# Shaping a minibinder against a phage gp6-like head-tail connector protein

A tyrosine stands out near the end of a helix in the phage gp6-like head-tail connector protein, offering a broad aromatic ring to the 84-residue minibinder studied here. All structures and binding effects below are computational predictions, with no experimental measurements behind them.

Target sequence, possibly one domain of the protein: MTAEELLNDVRNYLDITYSDTDGDTKLIGIITRGMAYLDAKAGKTLDYGKEGQSRALLLDYCRYARNSVLELFEQNFHSELIMLRIGVQTDEYAEDNGFI

Starting binder: SELRRILRNFERRLEELLRFFLNLERDEQVEFVLKLIRKLLKAIRAILENGPDPSGFDIEDIEEFIDAVFRIAEKREREEKERQ

Co-folded model of the target and the binder:
């Protein structure tokens, strides 16, 4: 999914109920950077459209960014980011070896 | 080999963590940790059986994962004590 397609999901997570075109443009930028950051941490392009850890982390990334506390995200989600990366490695091992 | 010894150590530590998390009340975090431990154990056991090449894995990432899950376990023990 694109950042634009995720916009309403992120707005709902952040409890943003009113129209704000400039706020939406800013939020699309945050979502785009969040997806790039999480893809880099995982080592693979992730799917943010389905329920799972990737989507949960993106929503919280956006929450931290919007509240101007993004510098705390990596330390507060350190364990989850490591688990995300290991999840990618285990899935790739299973696919490459056909038995996991 | 040194790699085989390292992987057997990871297997033992992951089995201990699996037992710990199986005794916890199930929520999204516990379910996710269990699923990932099981997947990783299957991969490690397959590597041990087929040879010492951990293809696709970074050994340091596995170590960090085990440490991270241990920290989650410690946090949940603290939260249980605080409720008592």
């Amino acid at each position: 999914m694109t950042a634009e397609e995720l916009l309403n999901d992120v707005r709902n997570y952040l409890d943003i109920t009113y129209s704000d075109t400039d706020g939406d443009t800013k939020l699309i930028g945050i979502i785009t950077r969040g997806m790039a950051y999480l893809d880099a941490k995982a080592g693979k392009t992730l799917d943010y459209g389905k329920e799972g850890q990737s989507r949960a982390l993106l929503l919280d990334y956006c929450r931290y960014a919007r509240n101007s506390v993004l510098e705390l995200f990596e330390q507060n989600f350190h364990s989850e980011l490591i688990m995300l990366r290991i999840g990618v490695q285990t899935d790739e091992y299973a696919e490459d070896n056909g038995f996991i | 080999s040194e790699l085989r010894r390292i992987l057997r150590n990871f297997e033992r530590r992951l089995e201990e963590l699996l037992r710990f998390f199986l005794n916890l009340e199930r929520d999204e975090q516990v379910e996710f940790v269990l699923k990932l431990i099981r997947k990783l154990l299957k991969a490690i056991r397959a590597i041990l059986e087929n040879g010492p090449d951990p293809s696709g894995f970074d050994i340091e990432d596995i170590e960090e994962f085990i440490d991270a899950v241990f920290r989650i376990a410690e946090k949940r023990e603290r939260e249980e004590k605080e409720r008592q």

That tyrosine is the target's Tyr93, met by the binder's Ala43 and Ile47 in helix 2 and Phe57 in the following loop. Further along the target's helix, Met83 and Ile86 lie against the binder's Leu36 and Phe65. The binder's Lys39 and Asp61 form salt bridges with the target's Asp91 and Arg85, respectively.

Each candidate changes the binder and is compared with the best design so far.

## 1. Glu64Asp

Glu64Asp comes out ahead in the prediction and becomes the best design so far. This helix 3 residue touches the target's Ile82 both before and after. Aspartate keeps the charge on a shorter, less flexible side chain, but the contacts do not explain the gain.

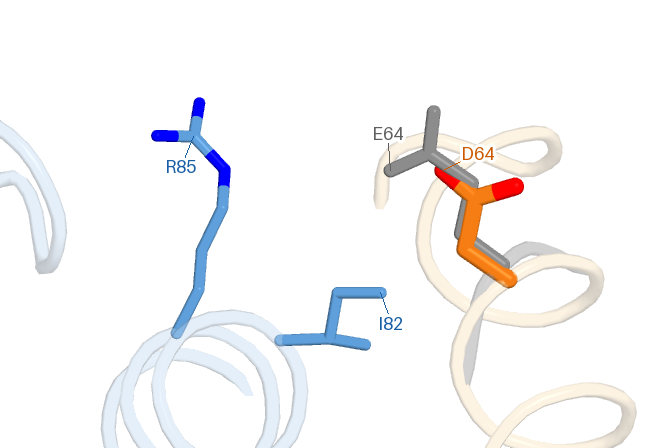
Glu64Asp near the target's Ile82 and Arg85, with the old side chain gray, the new one orange and target residues blue. Each close-up shows one of several predicted models, with close polar atoms joined by dashes; the description keeps to bonds found in a majority of the models.

## 2. Ala43Val

The predicted effect of Ala43Val is negative, so alanine stays. Valine keeps this helix 2 position against the target's Tyr93 and also reaches Phe99. Its branched side chain suits helices less well than alanine does, which may outweigh the added contact.

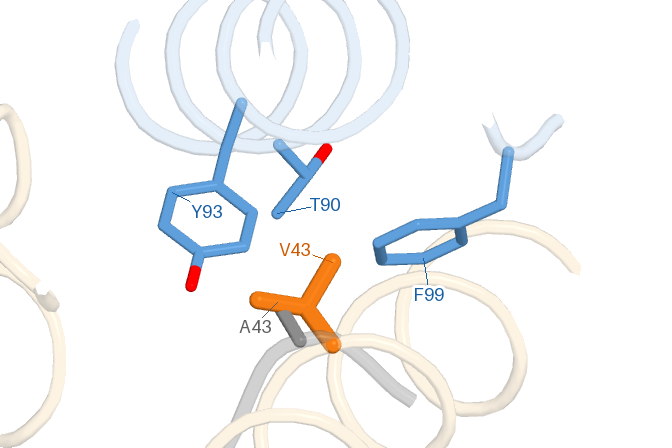
Ala43Val with the target's Thr90, Tyr93 and Phe99.

## 3. Lys39Leu + Phe57Tyr + Asp61Glu

Lys39Leu + Phe57Tyr + Asp61Glu is far less likely to bind, by the model, and is dropped. The binder cannot be placed reliably. Leucine cannot reproduce Lys39's salt bridge, tyrosine adds a hydroxyl to the loop's ring, and glutamate lengthens the side chain that engaged the target's Arg85 and Gln89. Any of these could be responsible.

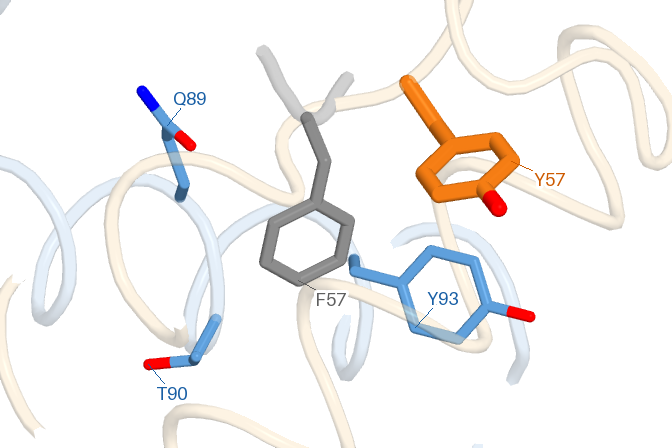
Phe57Tyr laid onto the earlier design's pose, with the target's Gln89, Thr90 and Tyr93.

## 4. Ser55Asn

Ser55Asn falls far behind in the prediction and is discarded. The loop serine only grazes the target's Tyr93, and asparagine makes no lasting contact. Elsewhere, the binder's Asp64 leaves the target's Ile82, while its Gln29 and Val33 gain contacts with the target's Glu80 and Met83. The binder's Glu28 also approaches the like-charged target Glu51. This suggests that an altered loop shifts the whole binder unfavorably.

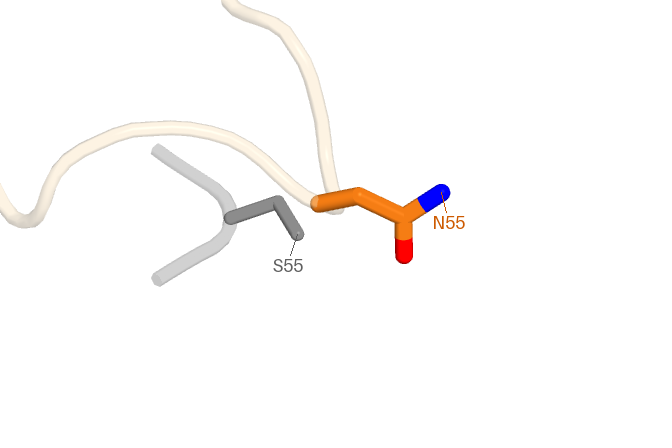
Ser55Asn, with no target residue close enough to be drawn.

## 5. Phe57Val

Phe57Val is expected to be a much weaker binder and is not kept. Phenylalanine spans the target's Gln89, Thr90 and Tyr93, whereas with valine the model finds no dependable arrangement. Valine is hydrophobic too, but probably too short to cover this patch.

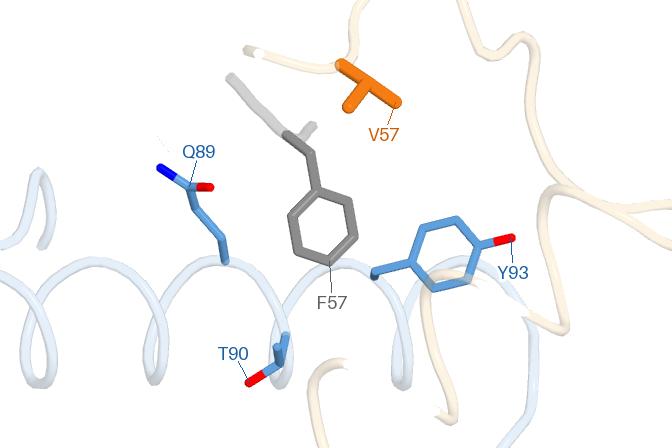
Phe57Val overlaid on the earlier design's pose, beside the target's Gln89, Thr90 and Tyr93.

## 6. Phe32Gln + Ile44Leu + Gly56His

Phe32Gln + Ile44Leu + Gly56His is superior by the score, and all three changes carry forward. In the loop, Gly56 only brushed the target's Gln89, while histidine lies against Glu92, Tyr93 and Asp96 and hydrogen-bonds to Asp96. Its polar ring suits a patch that is both aromatic and acidic.

In helix 2, Gln32 gives up phenylalanine's contacts with the target's Gln53 and Met83, and position 44 stays off the interface. Histidine is a plausible source of the gain, though it is not tested alone.

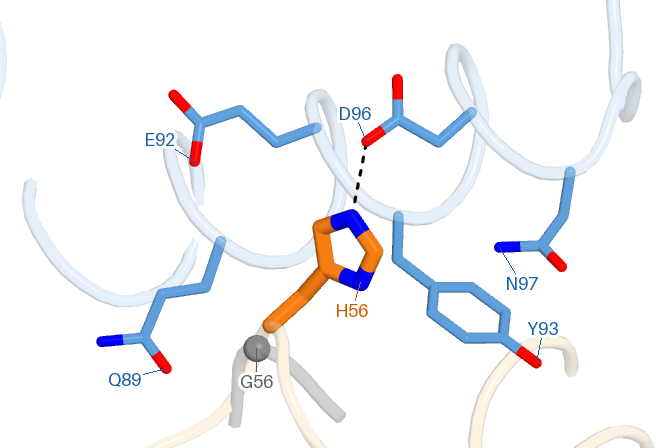
Gly56His among the target's Gln89, Glu92, Tyr93, Asp96 and Asn97.

## 7. Ala43Val

On this new background, Ala43Val is again inferior by the score and is set aside. Valine adds the target's Phe99 to its Tyr93 contact, but the binder's Leu36 loses the target's Ile86, and its Asp58 loses a backbone hydrogen bond to the target's Gln89. A local gain seems to disturb the fit elsewhere.

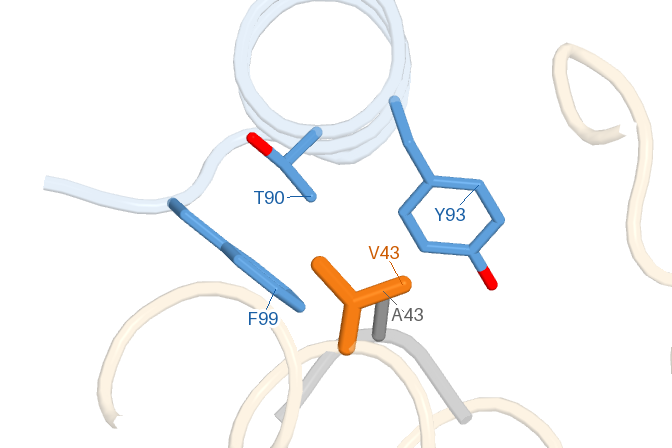
Ala43Val beside the target's Thr90, Tyr93 and Phe99.

## 8. Ile47Val

With Ile47Val the model finds binding less likely, so isoleucine remains. Both side chains reach the target's Tyr93 from helix 2, but the neighboring binder residue Ala46 loses the target's Phe99. Isoleucine's extra carbon may help seat this part of the helix.

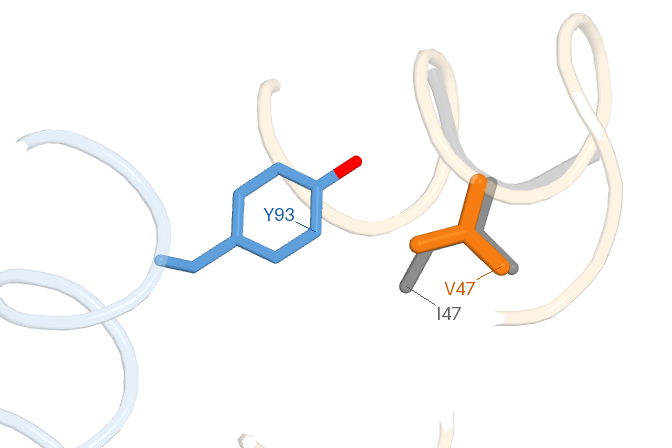
Ile47Val next to the target's Tyr93.

## 9. Asp53Pro + Phe57Val + Ala68Leu

The predicted effect of Asp53Pro + Phe57Val + Ala68Leu is strongly negative, and none is retained. Loop position 53 has no stable target contact either way. In helix 3, Leu68 adds the target's Met83 to alanine's contacts with Ser79 and Ile82. Val57, however, only skims the target's Tyr93, and the binder's His56 loses both Tyr93 and Asp96. Given candidate 5, Phe57Val could suffice to explain the decline.

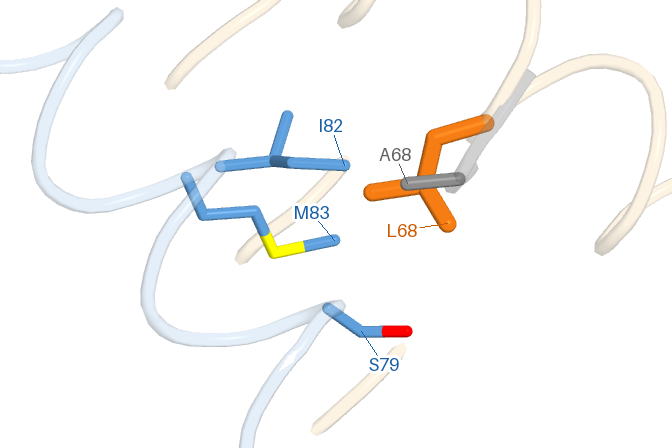
Ala68Leu with the target's Ser79, Ile82 and Met83.

## 10. Phe57Val

Phe57Val alone comes out far behind in the prediction and is rejected again. The ring's contacts with the target's Gln89, Thr90 and Tyr93 give way to an uncertain placement of the binder. Having His56 next door apparently cannot compensate.

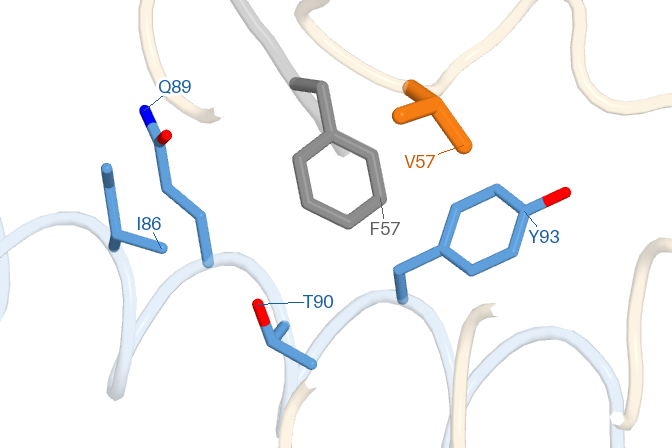
Phe57Val near the target's Ile86, Gln89, Thr90 and Tyr93.

## 11. Phe20Arg + Leu34Ile + Pro52Lys

Phe20Arg + Leu34Ile + Pro52Lys is about level by the score, leaving the best design so far unchanged. Positions 20 and 34, in helices 1 and 2, stay clear of the target. In the loop, Lys52 reaches the target's Tyr93, which proline did not. The binder's Phe65 gains the target's Ile82, while its Leu36 and Ala46 lose the target's Ile86 and Phe99, respectively. These exchanges may cancel.

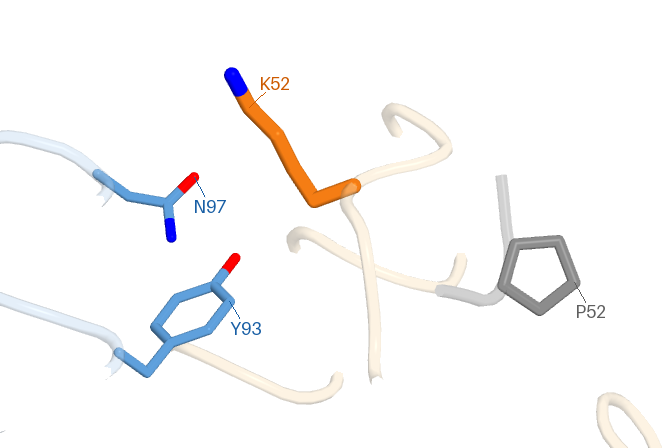
Pro52Lys near the target's Tyr93 and Asn97, with the old binder laid onto the new pose.

## 12. Leu36Met + Lys39Thr + Phe57Gln

Leu36Met + Lys39Thr + Phe57Gln is expected to bind far more weakly and goes no further. No trustworthy complex emerges. Flexible methionine replaces the leucine against the target's Met83 and Ile86, threonine removes the charge paired with the target's Asp91, and polar glutamine replaces the loop's hydrophobic ring. Their separate costs are unknown.

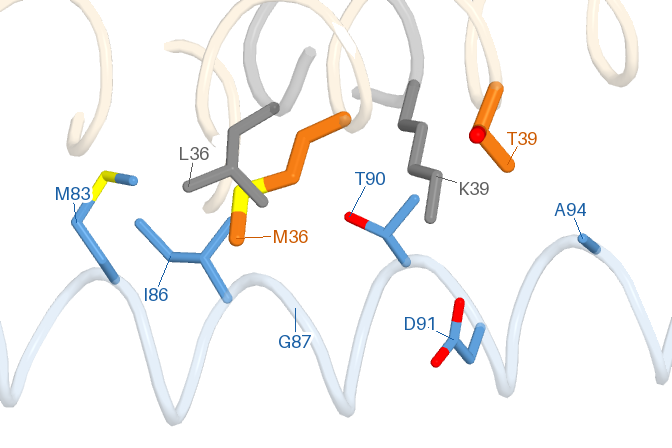
Leu36Met and Lys39Thr with the target's Met83, Ile86, Gly87, Thr90, Asp91 and Ala94.

## 13. Asp58Gly

Asp58Gly has a negative predicted effect, so aspartate stays. Its backbone hydrogen bond to the target's Gln89 fades to a marginal contact. Glycine has the same backbone groups but more freedom to move, suggesting that aspartate helps hold the loop in a bonding shape.

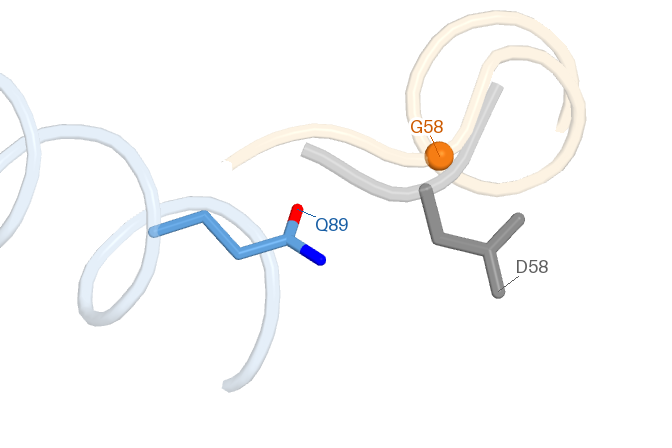
Asp58Gly beside the target's Gln89.

## 14. Lys39Arg + Phe57Val + Phe65Leu

By the model, Lys39Arg + Phe57Val + Phe65Leu is much less likely to bind, and it is abandoned. The binder's position is again unresolved. Arginine preserves the charge that faced the target's Asp91, while leucine shrinks the side chain that covered the target's Met83 and Ile86. Since Phe57Val is so damaging alone, little can be learned about either.

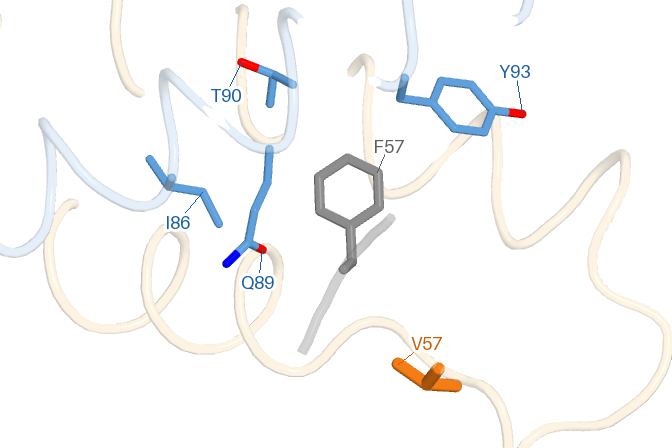
Phe57Val set onto the earlier design's pose, with the target's Ile86, Gln89, Thr90 and Tyr93.

## 15. Pro52Lys

Pro52Lys leaves the prediction essentially unchanged and is not adopted. Proline makes no lasting contact, and lysine only brushes the target's Tyr93 and Asn97. The binder's Ala46 and Ile47 lose the target's Phe99 and Tyr93, respectively, so contacts at this edge can apparently shift at little net cost.

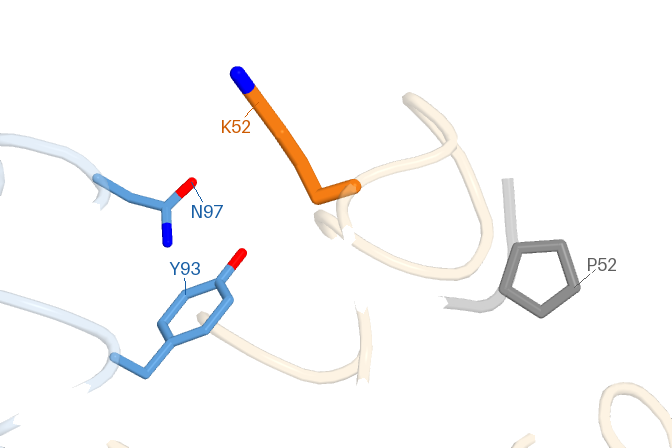
Pro52Lys with the target's Tyr93 and Asn97, the old binder superimposed on the new pose.

## 16. Phe57Asn

Phe57Asn is far inferior by the score, and phenylalanine remains. The small, polar asparagine keeps none of the ring's contacts. The binder's His56 also leaves the target's Glu92 and Tyr93, and its Lys39 leaves the target's Thr90. The binder's Pro52 and Ile72 gain contacts with the target's Tyr93 and Met83, without making up the loss. Phe57 seems to position its neighbors as well as itself.

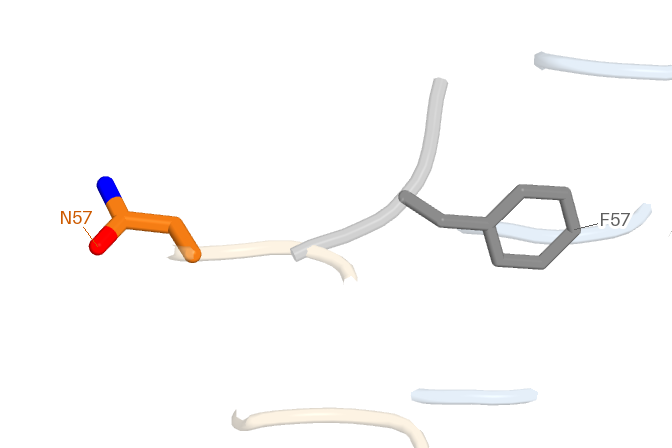
Phe57Asn with the old binder laid onto the new pose and no target residue near enough to be drawn.

## 17. Lys42Glu + Ala43Ile + Phe57Leu

Lys42Glu + Ala43Ile + Phe57Leu comes out roughly even in the prediction and does not replace the best design so far. In helix 2, position 42 touches the target's Phe99 with either charge. Leu57 keeps the target's Gln89 and Tyr93 but loses Thr90, which Ile43 now reaches along with Tyr93 and Phe99. The binder's Leu40 also gains the target's Ile86.

Isoleucine may fill space that leucine vacates, though neither is tested alone. In this combination, position 57 manages without a ring and position 43 accepts a branched side chain.

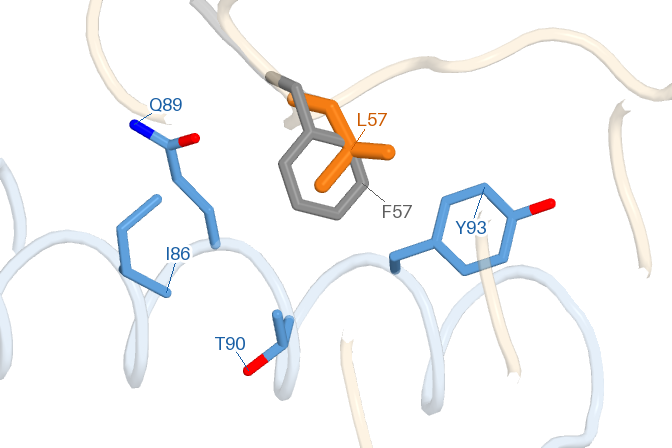
Phe57Leu with the target's Ile86, Gln89, Thr90 and Tyr93.

## 18. Lys42Gly + Asp64Glu + Ile72Leu

Lys42Gly + Asp64Glu + Ile72Leu is expected to be a weaker binder and is not kept. Glycine, which tends to loosen helices, loses the target's Phe99. Glu64 still touches the target's Ile82 but undoes the gain of candidate 1, and Leu72 in helix 3 loses a faint contact with the target's Ser79. The binder's Leu36 loses the target's Ile86, and the target's Ile82 trades the binder's Ala68 for Phe65. No single cause is isolated.

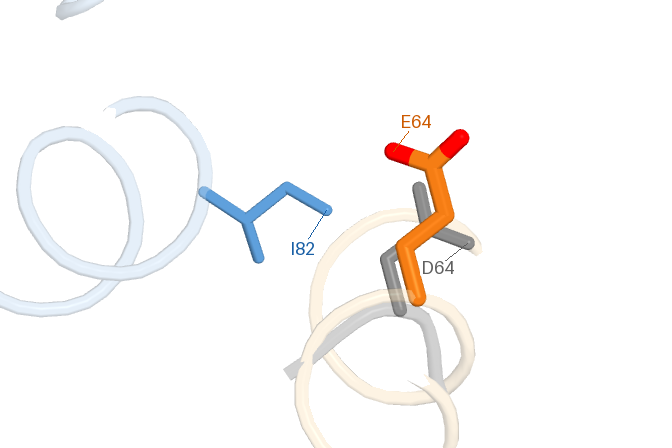
Asp64Glu next to the target's Ile82.

## What the target wants from a binder

The best design overall is candidate 6, carrying Phe32Gln + Ile44Leu + Gly56His + Glu64Asp. It comes out far ahead of the start in the prediction, with a confidently modelled interface.

Final binder: SELRRILRNFERRLEELLRFFLNLERDEQVEQVLKLIRKLLKALRAILENGPDPSHFDIEDIEDFIDAVFRIAEKREREEKERQ

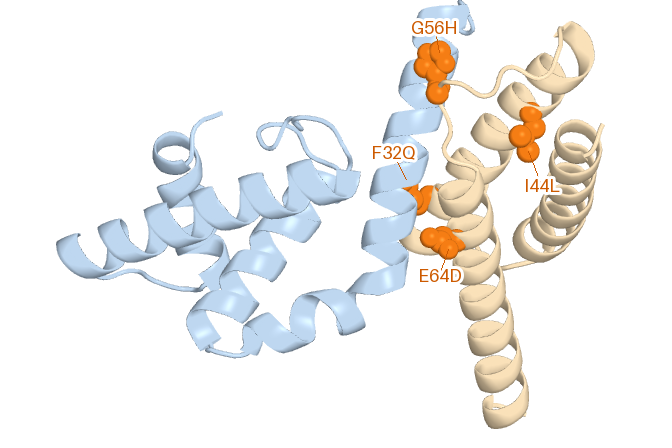
The final complex, with the target pale blue, the binder pale orange and side chains that differ from the start as orange spheres.

The predictions favor a large hydrophobic side chain at binder position 57, with phenylalanine covering the target's Gln89, Thr90 and Tyr93. Leucine is tolerated in one combination. Beside it, the favored design sets His56 against the target's Glu92, Tyr93 and Asp96, and bonds the backbone of Asp58 to the target's Gln89.

Along the binder's helices, nonpolar Ala43, Ala46 and Ile47 meet the target's Tyr93, with Ala46 and Lys42 reaching its Phe99. Leu36 and Phe65 cover the target's Met83 and Ile86, Leu40 meets its Thr90, and Ala68 and Asp64 touch its Ile82, where aspartate is preferred to glutamate. Lys39 and Asp61 complement the charges of the target's Asp91 and Arg85, although neither salt bridge is tested in isolation.

The predictions argue most strongly against valine or asparagine at binder position 57 and asparagine at 55. They also disfavor glycine at 58 and valine at 43 or 47. An added contact is best judged by what happens to the rest of the interface.